# Fitting an antibody to a charged face of a quinone oxidoreductase

A protein surface that mixes charged and nonpolar side chains poses a chemical problem: a binder must cover the nonpolar patches while compensating every polar group it strips of water. The FMN-dependent NADH:quinone oxidoreductase of Trichlorobacter lovleyi presented such a surface to an antibody Fv. All structures and binding effects described here were computed, and none was measured.

Target sequence: MANILYITCNLKPREQSRSLTIGNEFLKRYSERHPEDRIDFLDLYRDPIQRIDTDVLNGWGKLRTGASFDLLSEDEVRKIGRIGALADQFVATDKYVFVTPMWNLGFPAELKMYIDTVCVVGKTFTYTESGAVGLLRGMGKKCLHIHSCGGFHCGSADDHSVPYLKSVMNFMGIEDFRSVVVEGMDALPHRAEEFMDKALAESREAAALF

Starting antibody: VH: EVQLQESGPSLVKPSQTLSLTCSVTGDSITYGDWSWIRKFPGNKLEYMGYINAGGKALYHPSLKSRISITRDTSKNQHYLQLSSVTTEDTATYYCANLSYGYWGEGTLVTVSA VL: DIVLTQSPATLSVTPGDSVSLSCRASQSVGQRLHWYQQKSHESPRLLIKYASQLESGIPSRFSGSGSGTDFTLSINSVETEDFGMYFCQQSSQFPYTFGGGTKLEIK

Backbone model:
Amino acid sequence: MANILYITCNLKPREQSRSLTIGNEFLKRYSERHPEDRIDFLDLYRDPIQRIDTDVLNGWGKLRTGASFDLLSEDEVRKIGRIGALADQFVATDKYVFVTPMWNLGFPAELKMYIDTVCVVGKTFTYTESGAVGLLRGMGKKCLHIHSCGGFHCGSADDHSVPYLKSVMNFMGIEDFRSVVVEGMDALPHRAEEFMDKALAESREAAALF
Amino acid sequence: EVQLQESGPSLVKPSQTLSLTCSVTGDSITYGDWSWIRKFPGNKLEYMGYINAGGKALYHPSLKSRISITRDTSKNQHYLQLSSVTTEDTATYYCANLSYGYWGEGTLVTVSA
Amino acid sequence: DIVLTQSPATLSVTPGDSVSLSCRASQSVGQRLHWYQQKSHESPRLLIKYASQLESGIPSRFSGSGSGTDFTLSINSVETEDFGMYFCQQSSQFPYTFGGGTKLEIK
Repeated sequence: MANILYITCNLKPREQSRSLTIGNEFLKRYSERHPEDRIDFLDLYRDPIQRIDTDVLNGWGKLRTGASFDLLSEDEVRKIGRIGALADQFVATDKYVFVTPMWNLGFPAELKMYIDTVCVVGKTFTYTESGAVGLLRGMGKKCLHIHSCGGFHCGSADDHSVPYLKSVMNFMGIEDFRSVVVEGMDALPHRAEEFMDKALAESREAAALF
Repeated sequence: EVQLQESGPSLVKPSQTLSLTCSVTGDSITYGDWSWIRKFPGNKLEYMGYINAGGKALYHPSLKSRISITRDTSKNQHYLQLSSVTTEDTATYYCANLSYGYWGEGTLVTVSA
Repeated sequence: DIVLTQSPATLSVTPGDSVSLSCRASQSVGQRLHWYQQKSHESPRLLIKYASQLESGIPSRFSGSGSGTDFTLSINSVETEDFGMYFCQQSSQFPYTFGGGTKLEIK
């Protein structure tokens, strides 16, 4: 039995979103094969993500100097606690699925805010004499990135979405990273159904291997 | 906005099968896990089971010999069947999607002769 | 099955009071502990998910804390609409289970 975290950052209704449609096909096939696995859903537009702000930085600063939690303000405790809870959820997860549209050669800003909350010293990475090292390596954790693009950007220097997420997951020690990407949906609209059919097939294959 | 509505008989005789329908609007039942939960007299809640995105159901072990959760995706409905009911099955039955905090209004089912 | 024990069974308070409700698990549930409110003649309403994550649309006077086996729901300055039943629920191990509830009532 595995714990899966299914992370979405889409504002469109599911039937109007290419990435959510591909993600749902993954979920359907995965749930058929692994009915005992737990899937936790995290919608980054619905679930509050604690932005790193002055209270967070100040509270972390106090903790680094050895201050007890009792010396933090109420806002500092609440905000740092929220980040810690999200990071603990991330650490406790076995398999991660990110479902994102490409916005401006990346993904929506809410995913970056989430990444900021889960990259936490002492929980997902730490410092050694030779630099930062991920704490999640060797645990068999897996990541799948389901990503949709209107144009053709995957594999180019312009792509700051799939490579970035891969780098951050690897930074934390999660090295089994795969992607299902649908491209060209707006650039070649007469072939959109073909591109979507291919991505749906890849999604089903990913679910079989994940 | 997502709405869930339970429907079915409010009175069932012992040894019969209790059958309930959950009608869902505002989201597809092929996304996420869709549950049945009951509240007994005295405010005890029991998680009965769910049907997942792939159409597979998991059941509370104490009910597994008597329970069936199924769905019809074309109607966007899922169903509870509980066989061989006794008066101890008298409860308010809810359908829910706990990942998003969606609950139906609940329907009281009384099991009596 | 994981047993969730809620205490107290009943809390009688005046609007404006601050209260804490306890939920204790028979074994560790990590952070997979959720809090619901149920008012008379209404369906349960999710307040807190994953121990401390406030659900969208829930007033900030509600907060949750704890991990493992000991969890607390806090209400800062109870309002008249807060009276009703409160349940904890764990999603760590199937079958998922609910606590017996705490009734919050007007004094």

Numbering runs sequentially along each chain, without an antibody numbering scheme. Antibody residues are labelled heavy or light, and all others belong to the target.

The site included a helix bearing Leu27 and Ser31, a strand running from Arg38 to Phe41, and a loop carrying Arg46 and Asp47. Each candidate was made from the current lead, initially the starting antibody, and compared with it.

## Light Q53V

Light Gln53, in CDR-L2, hydrogen-bonded to Arg82 and packed against it. With the mutation to valine, predicted affinity was about unchanged, and the current lead stayed.

Valine only grazed Arg82. Elsewhere, light Gln31 gained a hydrogen bond to the Ala85 backbone and the light Ser91 backbone gained one to Arg38, while heavy Asp27 lost its packing on Arg14 and heavy Tyr102 its bond to Arg46. Either these shifts cancelled or the glutamine's bond was worth little.

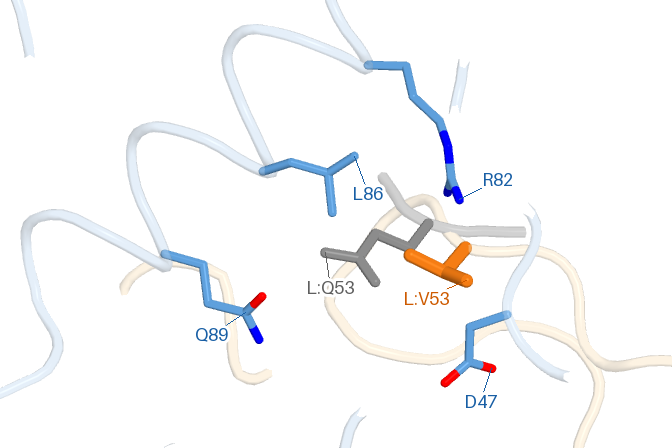
Light Q53V near Arg82 and Leu86, with the old side chain in gray, the new one in orange and target residues in blue. Here and below, any dashes link polar atoms that lie close in one sampled model; the discussion ignores those that don't recur across predictions.

## Heavy G32E

Heavy Gly32, in CDR-H1, made only glancing contact with Phe41. With glutamate installed, the antibody was predicted to be an inferior binder, and the mutation was dropped.

The glutamate formed a salt bridge with Arg14 and packed on Phe41, but heavy Asp27 lost its packing on Arg14 and heavy Tyr31 its hydrogen bond there. The new charge probably competed for an arginine that already had partners.

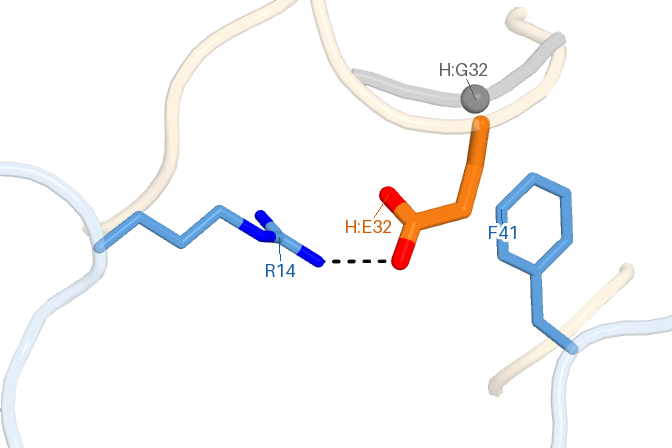
Heavy G32E with Arg14 and Phe41.

## Heavy N52T

Heavy Asn52, in CDR-H2, rested on Ser31 and hydrogen-bonded to its backbone. Threonine made predicted binding far weaker and was rejected.

No reliable binding arrangement emerged. Threonine is shorter and branches at its first side-chain carbon, so it may have been unable to reach the backbone as the amide did.

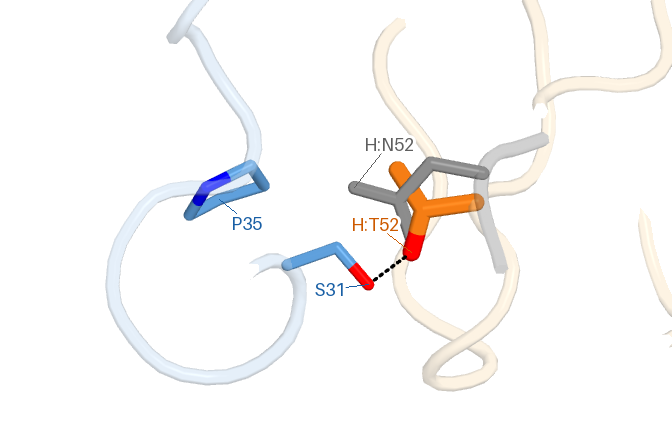
Heavy N52T with Ser31 and Pro35.

## Light S91P

Light Ser91, in CDR-L3, lay at the edge of contact with Arg38. Computed affinity after the mutation to proline stood below that of the current lead, which was kept.

The proline's backbone did hydrogen-bond to Arg38, so the contacts did not explain the loss. Its ring may have strained the loop.

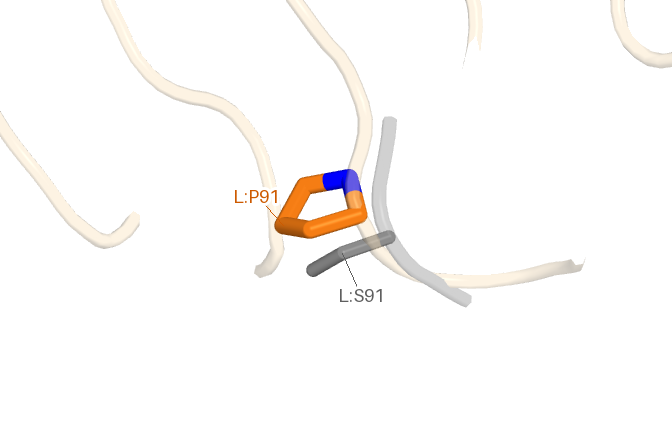
Light S91P, with no target residue close enough to be drawn.

## Heavy Y31L, heavy Y100W and light Y50E

Heavy Tyr31 lay against Tyr6, Arg14, Asn24, Leu27 and Phe41 and hydrogen-bonded to Arg14. Heavy Tyr100 packed on Phe41 and Arg46, bonding to the latter through its backbone, and light Tyr50 packed on and hydrogen-bonded to Asp40. With leucine, tryptophan and glutamate in their respective places, predicted affinity was greatly diminished, and the candidate was discarded.

The complex could not be modelled with confidence. Glutamate beside Asp40 would invite repulsion and leucine could not supply tyrosine's hydrogen bond, but no single mutation could be blamed.

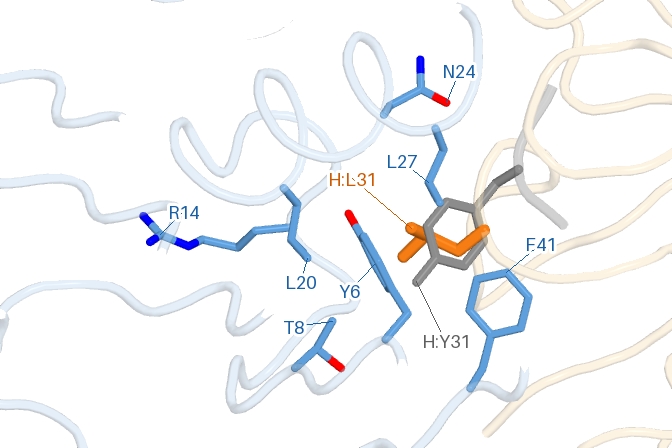
Heavy Y31L with Tyr6, Arg14, Asn24, Leu27 and Phe41.

## Heavy L58Y

Heavy Leu58, in CDR-H2, sat against Pro35 and Glu36. Carrying tyrosine there, the antibody was expected to be a much poorer binder, and the current lead remained.

Its placement on the target became uncertain. A long, rigid ring plausibly needed more room than this loop contact allowed.

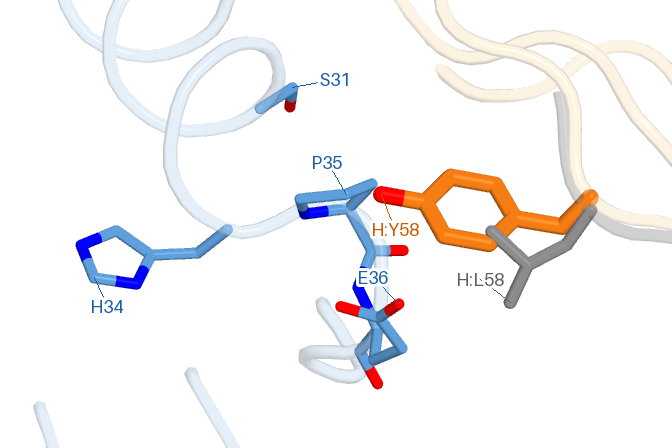
Heavy L58Y laid onto the earlier design's pose, with Pro35 and Glu36.

## Light R32I

Light Arg32, in CDR-L1, formed a salt bridge with Asp40 and packed on Arg38 despite their like charges. Isoleucine made modelled binding much weaker and was not kept.

No dependable complex was found. The salt bridge and the long side chain's packing apparently mattered more than relief from repulsion.

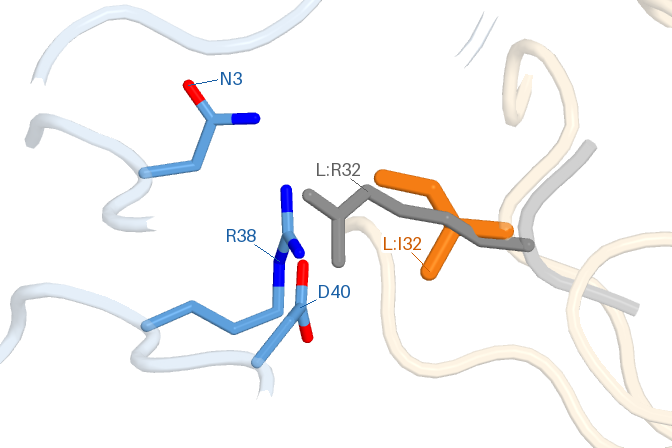
Light R32I with Asn3, Arg38 and Asp40.

## Heavy L58Y, S99R and Y102I

Heavy Leu58 contacted Pro35 and Glu36, while in CDR-H3 heavy Ser99 packed on Phe41 and heavy Tyr102 hydrogen-bonded to Arg46. Predicted affinity after their mutation to tyrosine, arginine and isoleucine stood far below that of the current lead, and none was adopted.

The binding arrangement was again unresolved. Since heavy L58Y had done similar damage alone, this candidate revealed little about the other mutations.

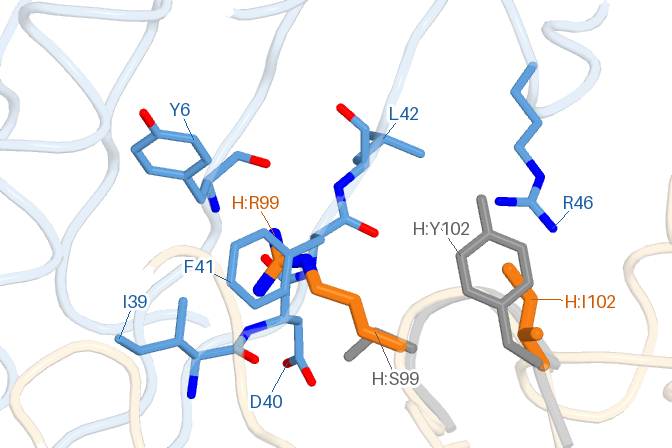
Heavy S99R and Y102I laid onto the earlier design's pose, with Asp40, Phe41 and Arg46.

## Heavy S99N

Heavy Ser99 touched Phe41 on the target's strand. With asparagine in its place, predicted affinity improved, and this candidate became the current lead.

Asparagine also packed on Phe41, and heavy Thr30 gained contact with Lys28. The somewhat larger neutral side chain may have filled the space better, although the contacts left the cause open.

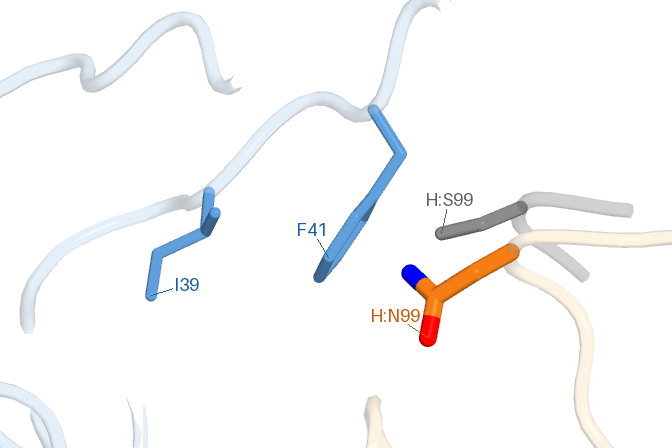
Heavy S99N with Ile39 and Phe41.

## Heavy A53P, light A51T and light Q53F

Heavy Ala53, in CDR-H2, packed on Leu27. In CDR-L2, light Ala51 had no steady target contact and light Gln53 leaned on Arg82. With proline, threonine and phenylalanine installed respectively, the antibody was predicted to be a superior binder, and all three mutations entered the current lead.

Heavy Pro53 reached both Leu27 and Lys28, light Phe53 packed on Leu86 instead of Arg82, and light Thr51 still made no steady contact. Added nonpolar packing on the target's helices was a reasonable explanation, but the credit could not be divided.

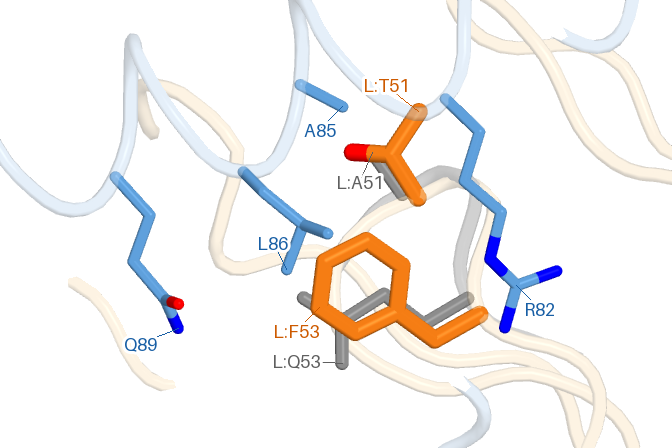
Light Q53F and A51T with Arg82, Ala85, Leu86 and Gln89.

## Heavy Y31R, heavy K56T and light L54G

In the current lead, heavy Tyr31 packed on Arg14 and Asn24, heavy Lys56 lay against Glu32 and Pro35, and light Leu54 brushed Pro48. Changing them to arginine, threonine and glycine made predicted binding far weaker, so the set was dropped.

The antibody had no well-defined placement. Arginine may have been repelled by Arg14, and threonine gave up lysine's reach and charge near Glu32, but these effects were not separated.

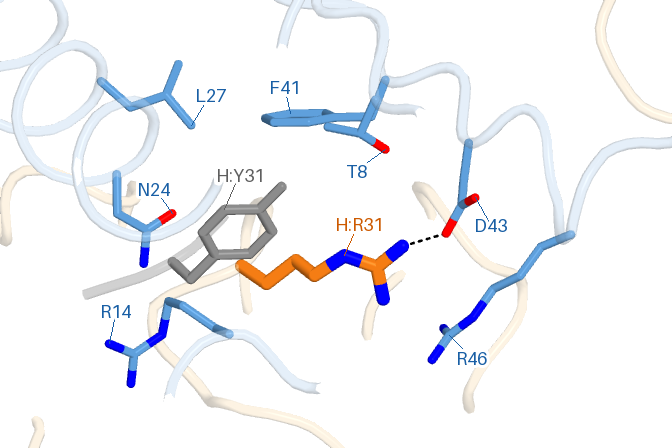
Heavy Y31R with Arg14, Asn24, Leu27 and Phe41.

## Heavy Y100R

Heavy Tyr100, in CDR-H3, packed on Phe41 and Arg46, and its backbone hydrogen-bonded to Arg46. Expected affinity after the mutation to arginine stood below that of the current lead, which was retained.

The backbone bond survived, but the packing disappeared, and heavy Tyr31 lost contact with Asn24. Trading an aromatic ring for a positive charge beside Arg46 probably accounted for the decline.

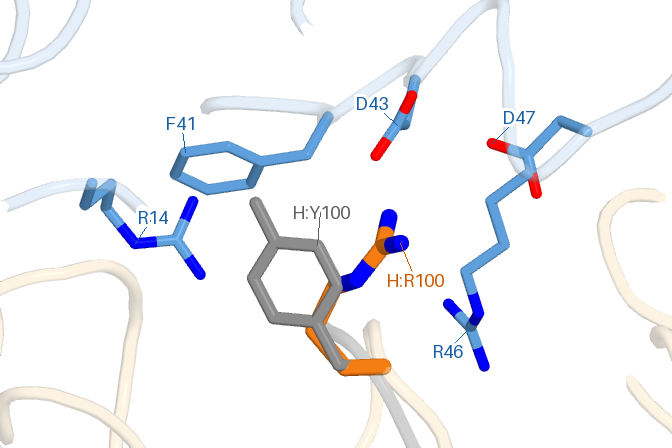
Heavy Y100R with Arg14, Phe41, Asp43 and Arg46.

## Light S92T

Light Ser92, in CDR-L3, hydrogen-bonded to Arg38 through its backbone. With threonine, predicted affinity held at roughly the same level, and the current lead kept serine.

Threonine had no steady target contact, and heavy Tyr31 no longer packed on Asn24. The bond to Arg38 therefore seemed to contribute little.

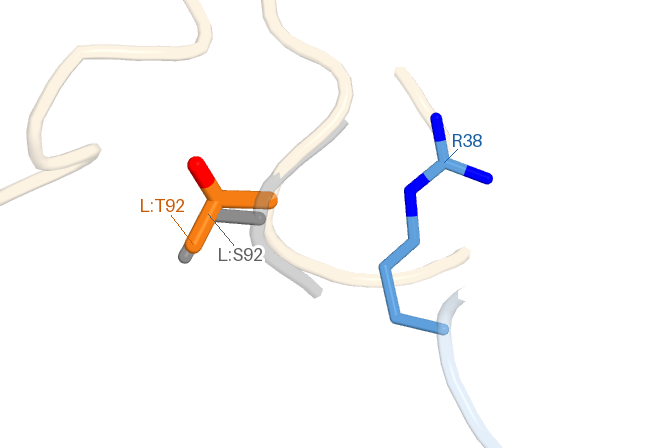
Light S92T with Arg38.

## Heavy G54K

Heavy Gly54, in CDR-H2, made a backbone hydrogen bond to Ser31. With lysine installed, the antibody was predicted to be a far inferior binder, and the mutation was rejected.

No trustworthy complex resulted. Glycine permits close approach and unusual backbone angles, either of which this loop may have needed against the helix.

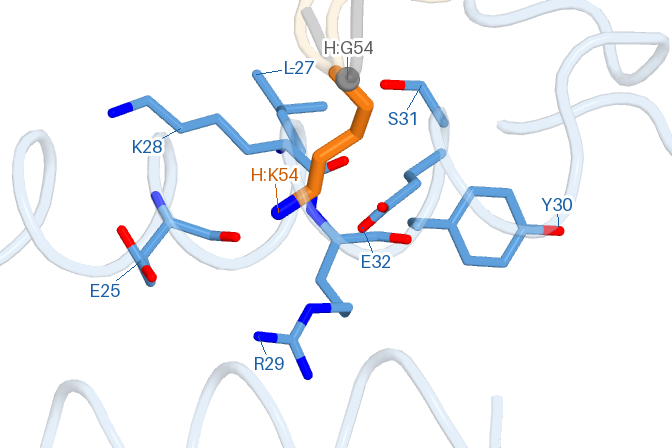
Heavy G54K laid onto the earlier design's pose, with Leu27, Lys28, Ser31 and Glu32.

## Heavy T30R, Y31K and P53V

Heavy Thr30 hydrogen-bonded to Asn24 and packed on Lys28, heavy Tyr31 contacted Arg14 and Asn24, and heavy Pro53 covered Leu27 and Lys28. Their mutation to arginine, lysine and valine made computed binding much weaker, leaving the current lead in place.

The docking geometry could not be established. New positive charges near Arg14 and Lys28 were plausible culprits, though the loss of either ring could also have contributed.

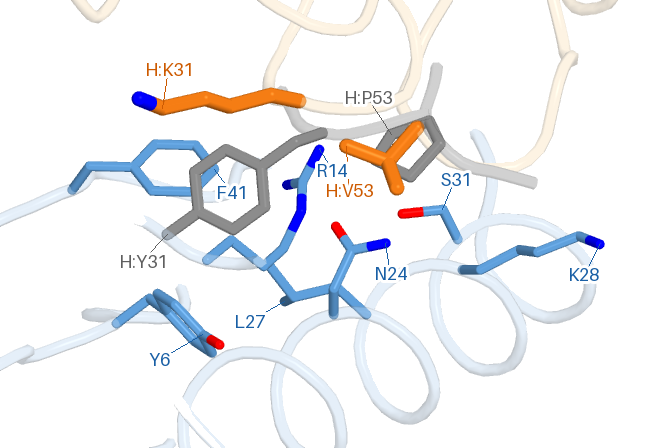
Heavy P53V and Y31K with Arg14, Asn24, Leu27 and Lys28.

## Heavy Y100F

Heavy Tyr100 still lay against Phe41 and Arg46, with its backbone bonded to Arg46. Predicted affinity after the mutation to phenylalanine stood above that of the current lead, and the candidate took its place.

Phenylalanine kept the Phe41 packing and the backbone bond but no longer packed on Arg46. Together with heavy Y100R, this suggested that the ring against Phe41 was the useful feature. The tyrosine hydroxyl may have shed water without finding a partner.

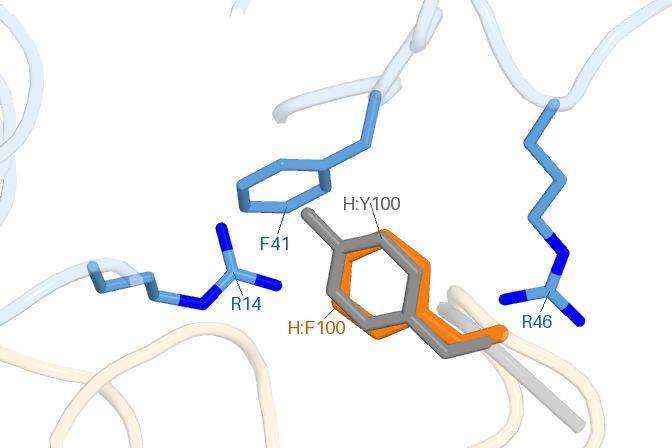
Heavy Y100F with Arg14, Phe41 and Arg46.

## The resulting antibody

The best design carried heavy A53P, S99N and Y100F with light A51T and Q53F. It was predicted to bind far better than the starting antibody, and its interface was modelled with confidence.

Final antibody: VH: EVQLQESGPSLVKPSQTLSLTCSVTGDSITYGDWSWIRKFPGNKLEYMGYINPGGKALYHPSLKSRISITRDTSKNQHYLQLSSVTTEDTATYYCANLNFGYWGEGTLVTVSA VL: DIVLTQSPATLSVTPGDSVSLSCRASQSVGQRLHWYQQKSHESPRLLIKYTSFLESGIPSRFSGSGSGTDFTLSINSVETEDFGMYFCQQSSQFPYTFGGGTKLEIK

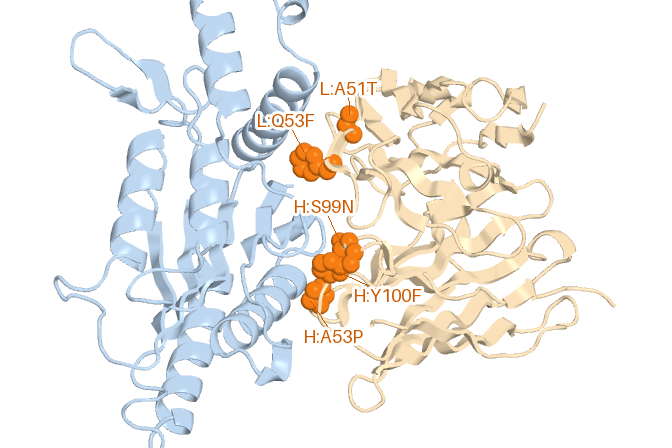
The final complex, with the target in pale blue, the antibody in pale orange and side chains that differ from the start as orange spheres.

## What the target asked of a binder

The predictions favored neutral packing around Phe41, with asparagine at heavy 99 and phenylalanine at heavy 100. Heavy Tyr31 joined this cluster while reaching Tyr6 and Leu27 and hydrogen-bonding to Arg14. Every candidate replacing it fared badly, though always with other mutations present.

Against the helix and the following loop, the models favored keeping the amide of heavy Asn52, the minimal heavy Gly54 and the aliphatic heavy Leu58. Heavy Pro53 on Leu27 and Lys28, and light Phe53 on Ala85 and Leu86, added nonpolar cover, but were supported only as a group with light Thr51.

Among the charged contacts, light Arg32 opposite Asp40 had the clearest support, with light Tyr50 bonding to the same aspartate. The final model also paired heavy Asp27 with Arg14, light Lys49 with Asp47 and light Glu55 with Arg46, though those antibody residues were never varied.

The predictions argued against extra bulk at heavy 54 or 58, threonine at heavy 52, proline at light 91, arginine at heavy 100 beside Arg46, and glutamate at heavy 32, where Arg14 already had partners.